# Shaping an antibody against ribosomal protein uS9

How can an antibody cover exposed tryptophans and methionines while also accommodating the charged side chains around them? That is the problem posed by this site on bacterial uS9, a protein of the small ribosomal subunit. All structures and outcomes here are computed, with designs judged at the predicted interface rather than measured.

Target sequence: MKYYATGRRKTAIARVWLMPGEGKISINRREAEQYLTRPTNMKFVEQPLVETDTRESYDVWATARGGGLSGQAGAVRLGIARALIRINGEFRAPLKAAGHLSRDPRKKERKKYGRRGARARFQFSKR

Starting antibody Fv: VH: QVQLVQSGAEVKKPGASVKVSCKASGYNSSKAVLHWVRQAPGQGLEWMGYISLHYGIIKYNEKFRGKATMTSDTSASTAYMELSSLRSDDTAVYYCARLGFLSPNFAYWGQGTTVTVSS VL: DIVMTQSPSTLSASVGDRVTITCKASQDIFSVLAWYQQKPGKAPKLLISDADYLESGVPSRFSGSGSGTEFTLTISSLQPDDFATYFCQQGFVEPPTFGQGTKLEIK

Backbone model:
């Protein structure tokens, strides 16, 4: 099943498709890492897939227009998160908790994950 | 190099069944998602569904639910499609196909398997 | 399902001609359209992705254009190898659907 969603950030707009695959991420017909150039933008795009433990099981095909590459990365990220919820509604809670359903999720640096307490990570429950 | 090789032509009588195979080779073939597309004589192309070799996920076009059954042998990087209760209008070339790596289009095709159903 | 309608169904042309094939979608598919070439007894070959992106190895005389609901495939100077059937295909929503085909014949 092919899952489609859109995402926005600032003036950037993305259209995102997810389908079962091997973990490929394409933006505007280029490998996402090559297209985005900056590792921080690439990691930002990947985060919804990593959070849901689906990074290697779906291919992502995206188009992005408007804004800069950082804005486009944010738009693609939001589109991925929305498409993942269509795949499995149980993904909504962890994606929301990690801030992946917000247009501006970078209010704080996310690299401080190691400060999590006794509930350091949500266990993804297969349904 | 990505390659899809299908089983040979089949001639069947109405009411029989047939099983077509598609073996993937090349880049990441054990994780391939293989699509099936049919082409009746003088007709266009119809998408029938897909199977993910690694994850076992199957999606049917509703038109073919109940007619087609997709299975796989992941260790052989091979997908199968069985057509049941064959009728003369099941006569077609059946292709397997794989999407390209940078766009959601059928970049790789098997050579096709001709299935002929006649009395 | 999104219906893809091609015109013309058959086109007769001579080597060197400029030909144009049209594809219409029954609803907005943005630019998520592919073009395929198919010769008798052979599998389809992907020519163009995303309405206007020429796939690797495809001669530059092929071009695509359009967005929304109307799309064209153009061959600027027809060569003998170009006599084939051409299909458009939308990839925007499942099921992916194809046009009925345009057969390009030698005049």
């Amino acid at each position: 099943m092919k899952y489609y969603a859109t995402g926005r950030r600032k003036t950037a707009i993305a259209r995102v498709w997810l389908m079962p695959g091997e973990g490929k991420i394409s933006i505007n017909r280029r490998e996402a890492e090559q297209y985005l150039t900056r590792p921080t933008n690439m990691k930002f795009v990947e985060q919804p897939l990593v959070e849901t433990d689906t990074r290697e099981s779906y291919d992502v095909w995206a188009t992005a227009r408007g804004g800069g590459l950082s804005g486009q990365a944010g738009a693609v990220r939001l589109g991925i998160a929305r498409a993942l919820i269509r795949i499995n509604g149980e993904f909504r809670a962890p994606l929301k908790a990690a801030g992946h359903l917000s247009r501006d999720p970078r209010k704080k640096e996310r690299k401080k994950y190691g400060r999590r307490g006794a509930r350091a990570r949500f266990q993804f429950s297969k349904r | 190099q990505v390659q899809l090789v299908q089983s040979g032509a089949e001639v069947k009588k109405p009411g029989a069944s047939v099983k077509v195979s598609c073996k993937a080779s090349g880049y990441n073939s054990s994780k391939a998602v293989l699509h099936w597309v049919r082409q009746a004589p003088g007709q266009g192309l119809e998408w029938m569904g897909y199977i993910s070799l690694h994850y076992g996920i199957i999606k049917y076009n509703e038109k073919f639910r109940g007619k087609a059954t997709m299975t796989s042998d992941t260790s052989a990087s091979t997908a199968y499609m069985e057509l049941s209760s064959l009728r003369s209008d099941d006569t077609a070339v059946y292709y397997c196909a794989r999407l390209g790596f940078l766009s959601p289009n059928f970049a790789y095709w098997g050579q096709g398997t001709t299935v002929t159903v006649s009395s | 399902d999104i219906v893809m309608t091609q015109s013309p169904s058959t086109l007769s042309a001579s080597v060197g001609d400029r030909v144009t094939i049209t594809c219409k979608a029954s609803q907005d598919i943005f630019s998520v359209l592919a073009w395929y070439q198919q010769k008798p007894g052979k599998a389809p070959k992907l020519l163009i992705s995303d309405a206007d992106y020429l796939e690797s190895g495809v001669p530059s005389r092929f071009s695509g254009s359009g967005s929304g609901t109307e799309f064209t495939l153009t061959i600027s100077s027809l060569q003998p190898d170009d006599f084939a059937t051409y299909f458009c295909q939308q990839g925007f929503v499942e099921p992916p659907t194809f046009g009925q085909g345009t057969k390009l014949e030698i005049k």

Numbering runs sequentially along each chain, not by an antibody scheme, and binder residues are marked heavy or light. Each round alters the template, the best design so far.

## The aromatic patch and its rim

Round 1. Heavy P104 rests against target W61, and light F92 against target W17. What follows from heavy P104Y with light F92I?

Prediction: The pair ranks far lower and is dropped. The model finds no reliable placement for the binder, so contacts cannot show which substitution is responsible.

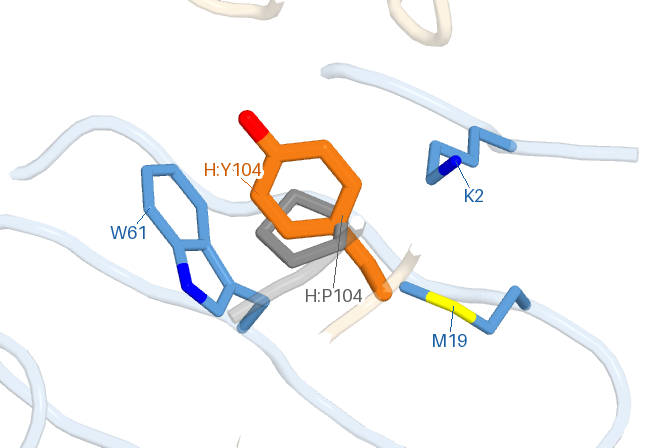
Heavy P104Y near target K2, M19 and W61, with the old side chain gray, the new one orange and target residues blue. These views use one predicted model apiece and draw its polar contacts as dashes; only those that persist from model to model count as bonds in the text.

Round 2. Heavy Y55 touches target E56 and S57 and hydrogen-bonds to the E56 backbone, while light F30 meets target R15. How do heavy Y55F and light F30Y fare?

Prediction: The ranking hardly moves, and the template stays. Heavy F55 keeps only target S57, and light Y30 still meets R15. Either the lost hydrogen bond matters little or the changes offset each other.

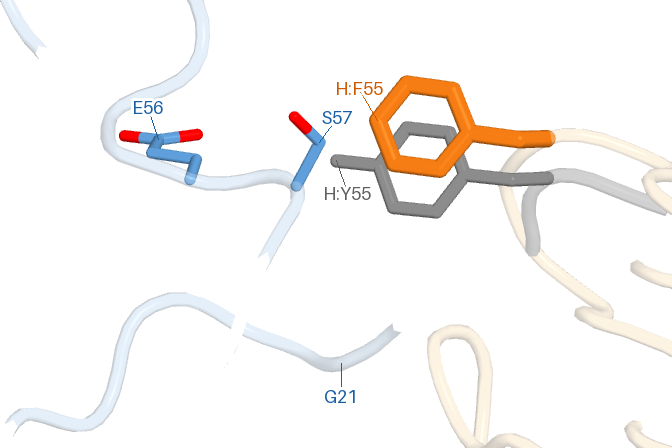
Heavy Y55F beside target G21, E56 and S57.

Round 3. Heavy V33 lies against target G21, and heavy F101 against target K24. What if both grow, through heavy V33F and F101Y?

Prediction: Binding is predicted to be much worse, and neither is kept. No dependable pose emerges; crowding near target G21 is plausible but unproven.

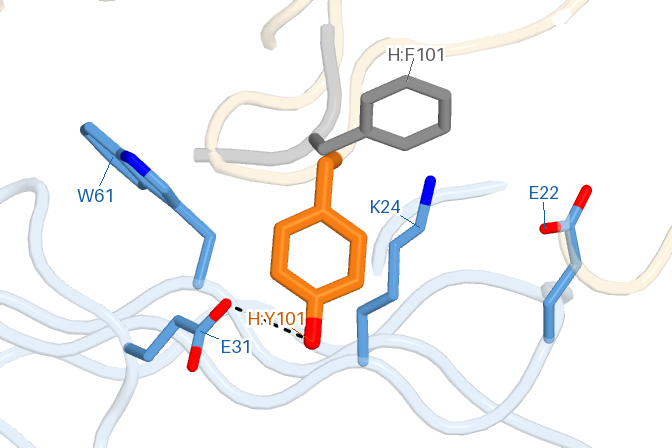
Heavy F101Y among target E22, K24, E31 and W61.

Round 4. What does heavy F101N do alone, removing the ring that touches target K24?

Prediction: It is predicted to be tolerated, without displacing the template. Asparagine keeps the K24 contact and adds a hydrogen bond, suggesting that a polar interaction can stand in for the ring.

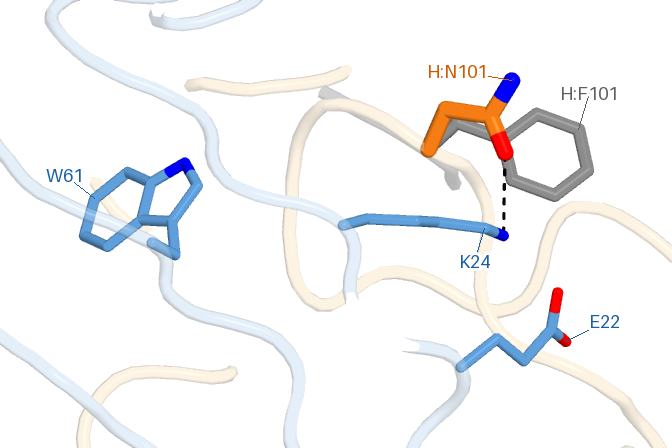
Heavy F101N with target E22, K24 and W61.

Round 5. Heavy Y55 engages target E56 and S57, and heavy P104 meets target W61. Where do heavy Y55G and P104N lead?

Prediction: The modelled interaction gets weaker, so the template stands. Heavy G55 has no lasting contact, while heavy N104 touches target K2, M19 and W61. Lost tyrosine packing or looser loops could be responsible.

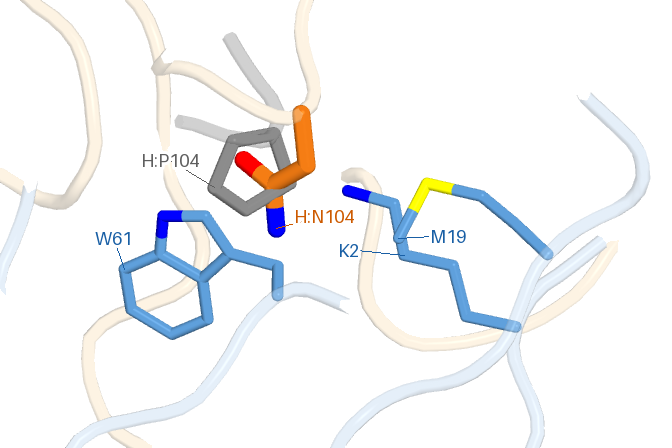
Heavy P104N facing target K2, M19 and W61.

## The light loops and their heavy partners

Round 6. Light F30 leans on target R15, and the light G91 backbone hydrogen-bonds to target K2. What comes of light F30I with G91D?

Prediction: This design is predicted to bind better and becomes the template. Light D91 touches target M1 and forms a salt bridge with K2, light I30 meets target Y4, and heavy P104 gains contact with K2. The charge pairing may outweigh losing heavy L102's hydrogen bond to target S26 and light D50's packing against target R29, though neither substitution is tested alone.

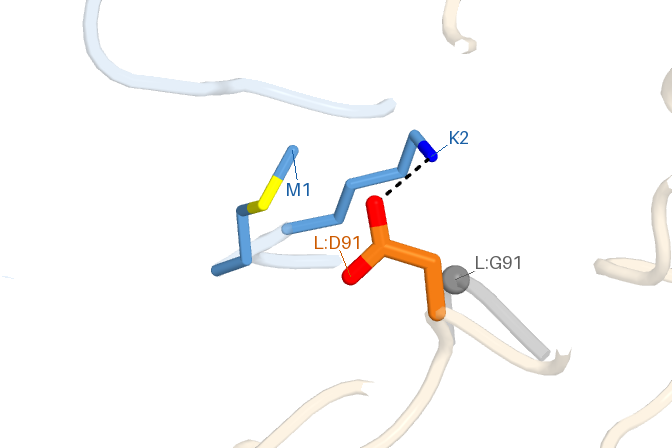
Light G91D by target M1 and K2, with the old binder laid onto the new pose.

Round 7. Heavy P104 now sits against target K2, M19 and W61, its backbone hydrogen-bonded to K2. Light Y53 touches target R29. How about heavy P104I with light Y53K?

Prediction: By the model, binding is less likely, and the pair is discarded. Both side chains keep their neighbours, but the backbone bond disappears and light I30 leaves target Y4. Altered loop shape or repulsion between lysine and target R29 could explain this.

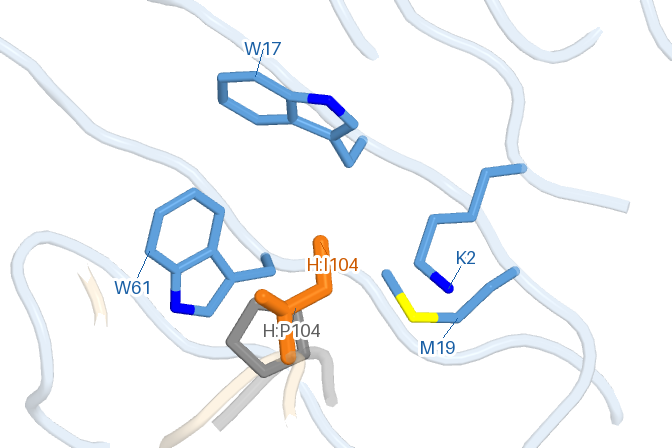
Heavy P104I amid target K2, W17, M19 and W61.

Round 8. Heavy I57 only grazes target S57, and heavy S103 has no consistent partner. What happens with heavy I57F and S103D?

Prediction: The modelled interaction gets stronger, and both are carried forward. Heavy F57 contacts target S57, F124 and S125, heavy D103 forms a salt bridge with target R29, and heavy L102 regains its bond to target S26. Broader packing and complementary charge may both contribute.

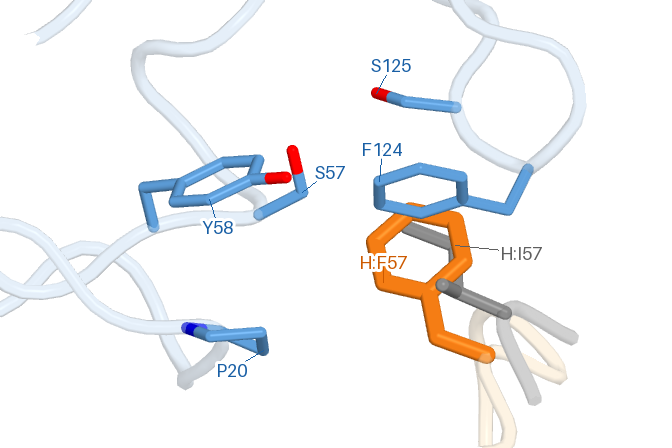
Heavy I57F near target P20, S57, Y58, F124 and S125.

## Heavy CDR3 and the target's strands

Round 9. Heavy K31 skims target G21, E22 and E56, while heavy P104 holds its backbone bond to target K2 beside M19 and W61. What do heavy K31R and P104F bring?

Prediction: The design ranks lower and is set aside. Heavy R31 forms a salt bridge with target E56, and heavy F104 extends to target W17, L18, D59 and V60. The K2 hydrogen bond is lost, perhaps reflecting a less suitable loop shape.

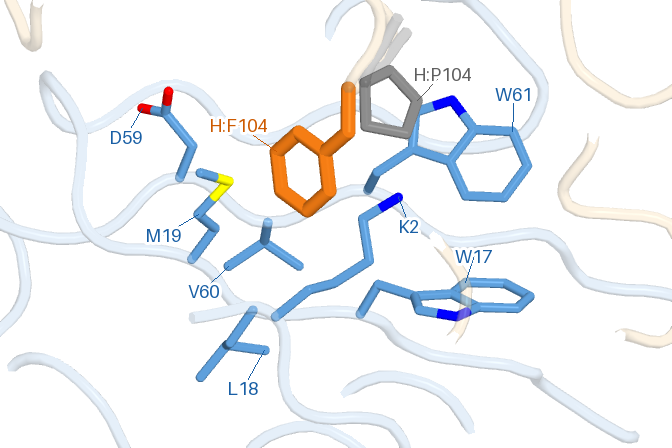
Heavy P104F against target K2, W17, M19 and W61.

Round 10. Light V93 has no stable target contact. What if light V93E accompanies heavy P104F, replacing the proline at target K2, M19 and W61?

Prediction: The combination is predicted to be severely damaging, leaving the template unchanged. Heavy F104 again spreads out but loses the backbone bond, and light E93 finds no partner. Light D91 gains a backbone bond to target K2, yet heavy V33 leaves target P20 and light F92 leaves target Y4, suggesting a shifted fit.

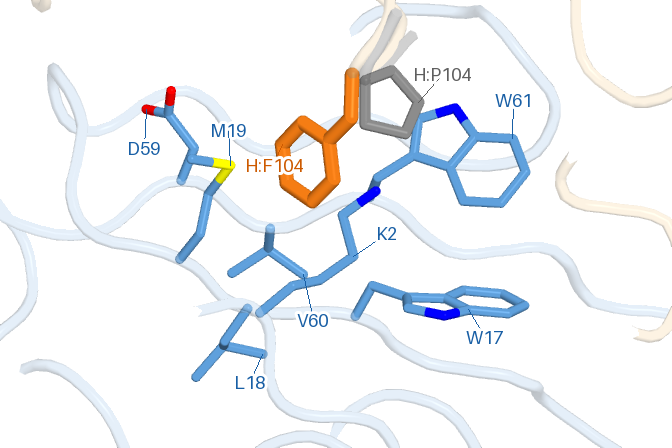
Heavy P104F with target K2, W17, M19, D59 and W61.

Round 11. How does heavy P104F fare alone against those same neighbours?

Prediction: It is predicted to bind worse, so proline stays. The ring touches more of the target but forfeits the K2 hydrogen bond; proline's backbone geometry probably matters more than added surface. The steeper fall in round 10 implicates light V93E, at least in that pairing.

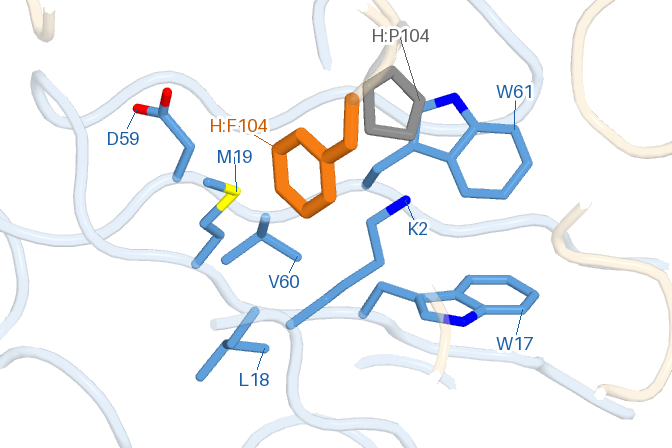
Heavy P104F beside target K2, W17, L18, M19, D59, V60 and W61.

## The target's N-terminus and the flanking loops

Round 12. Light P95 makes no persistent contact with the target. What does light P95V change?

Prediction: It ranks higher and enters the template. Valine merely brushes target M1. Elsewhere, heavy Y50 gains target M1, light I30 gains target R15, and the light F92 backbone hydrogen-bonds to target W17, while light E94 loses packing and a hydrogen bond with M1. The benefit seems indirect, perhaps from the loop resettling.

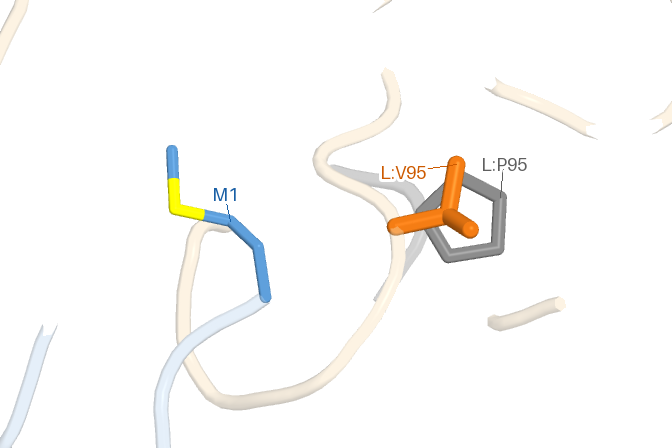
Light P95V next to target M1.

Round 13. Heavy K31 lightly touches target G21, E22 and E56, and heavy R98 forms a salt bridge with E22. What results from heavy K31Y with R98H?

Prediction: The modelled interaction gets much weaker, and both are rejected. Heavy Y31 only grazes target G21 and E22, and heavy H98 loses steady contact. Heavy F57 also leaves target S57, and heavy L102 loses its bond to target S26. The missing salt bridge is a likely cause, histidine being shorter and mostly neutral, but it is not isolated.

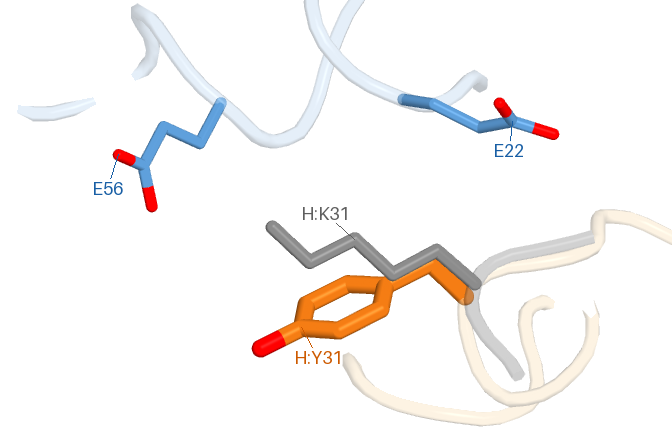
Heavy K31Y near target E22 and E56.

Round 14. Heavy H35 contacts target M1, and light I30 spans target Y4 and R15. How do heavy H35W and light I30F perform?

Prediction: Binding is far less likely, by the model, and the template holds. Heavy W35 scarcely reaches target M1, light F30 keeps only target R15, and light E94 loses its backbone bond to M1. Tryptophan may crowd the terminus, though losing target Y4 could also matter.

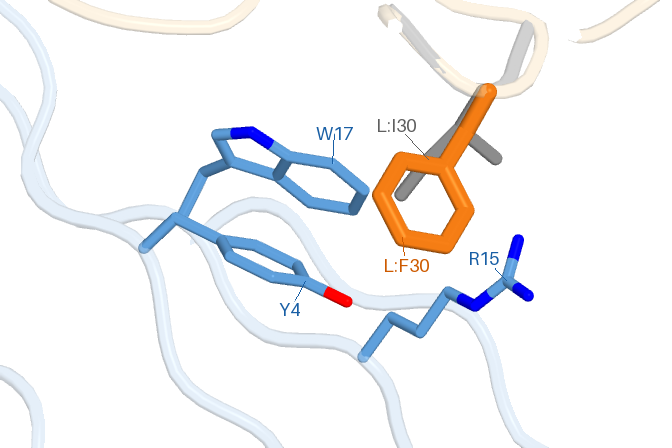
Light I30F among target Y4, R15 and W17.

## The whole interface

The best design comes from round 12 and carries heavy I57F and S103D with light F30I, G91D and P95V. It ranks far higher than the start, with moderate confidence in its predicted interface.

Final sequences: VH: QVQLVQSGAEVKKPGASVKVSCKASGYNSSKAVLHWVRQAPGQGLEWMGYISLHYGFIKYNEKFRGKATMTSDTSASTAYMELSSLRSDDTAVYYCARLGFLDPNFAYWGQGTTVTVSS VL: DIVMTQSPSTLSASVGDRVTITCKASQDIISVLAWYQQKPGKAPKLLISDADYLESGVPSRFSGSGSGTEFTLTISSLQPDDFATYFCQQDFVEVPTFGQGTKLEIK

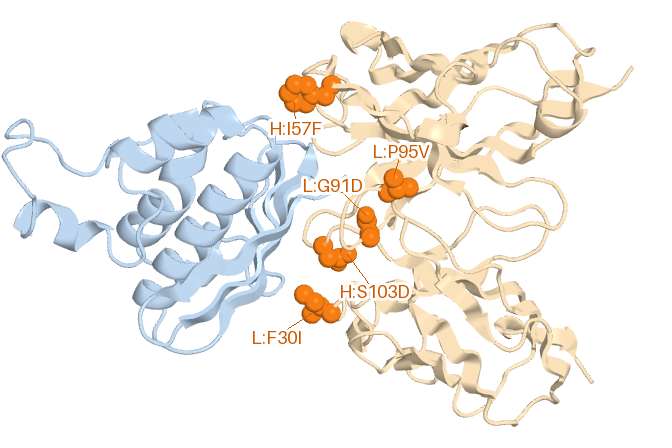
The final complex, with the target pale blue, the binder pale orange and side chains that differ from the start as orange spheres.

What does this target want? The predictions favor complementary charges: light D91 for target K2, heavy D103 and light D50 for target R29, and heavy R98 for target E22. They favor nonpolar cover from heavy L99 and P104 over target M19 and W61, light V32 and F92 over target W17, light I30 at target Y4, and heavy F57 at target S57. Valine is preferred to proline at light 95, while heavy 101 accepts phenylalanine or asparagine.

The predictions argue against trading heavy P104 for a bulky ring, even one that touches more surface. Less certainly, since the substitutions come in pairs, they discourage large aromatics at heavy 33 and 35, an acid at light 93, and giving up heavy R98.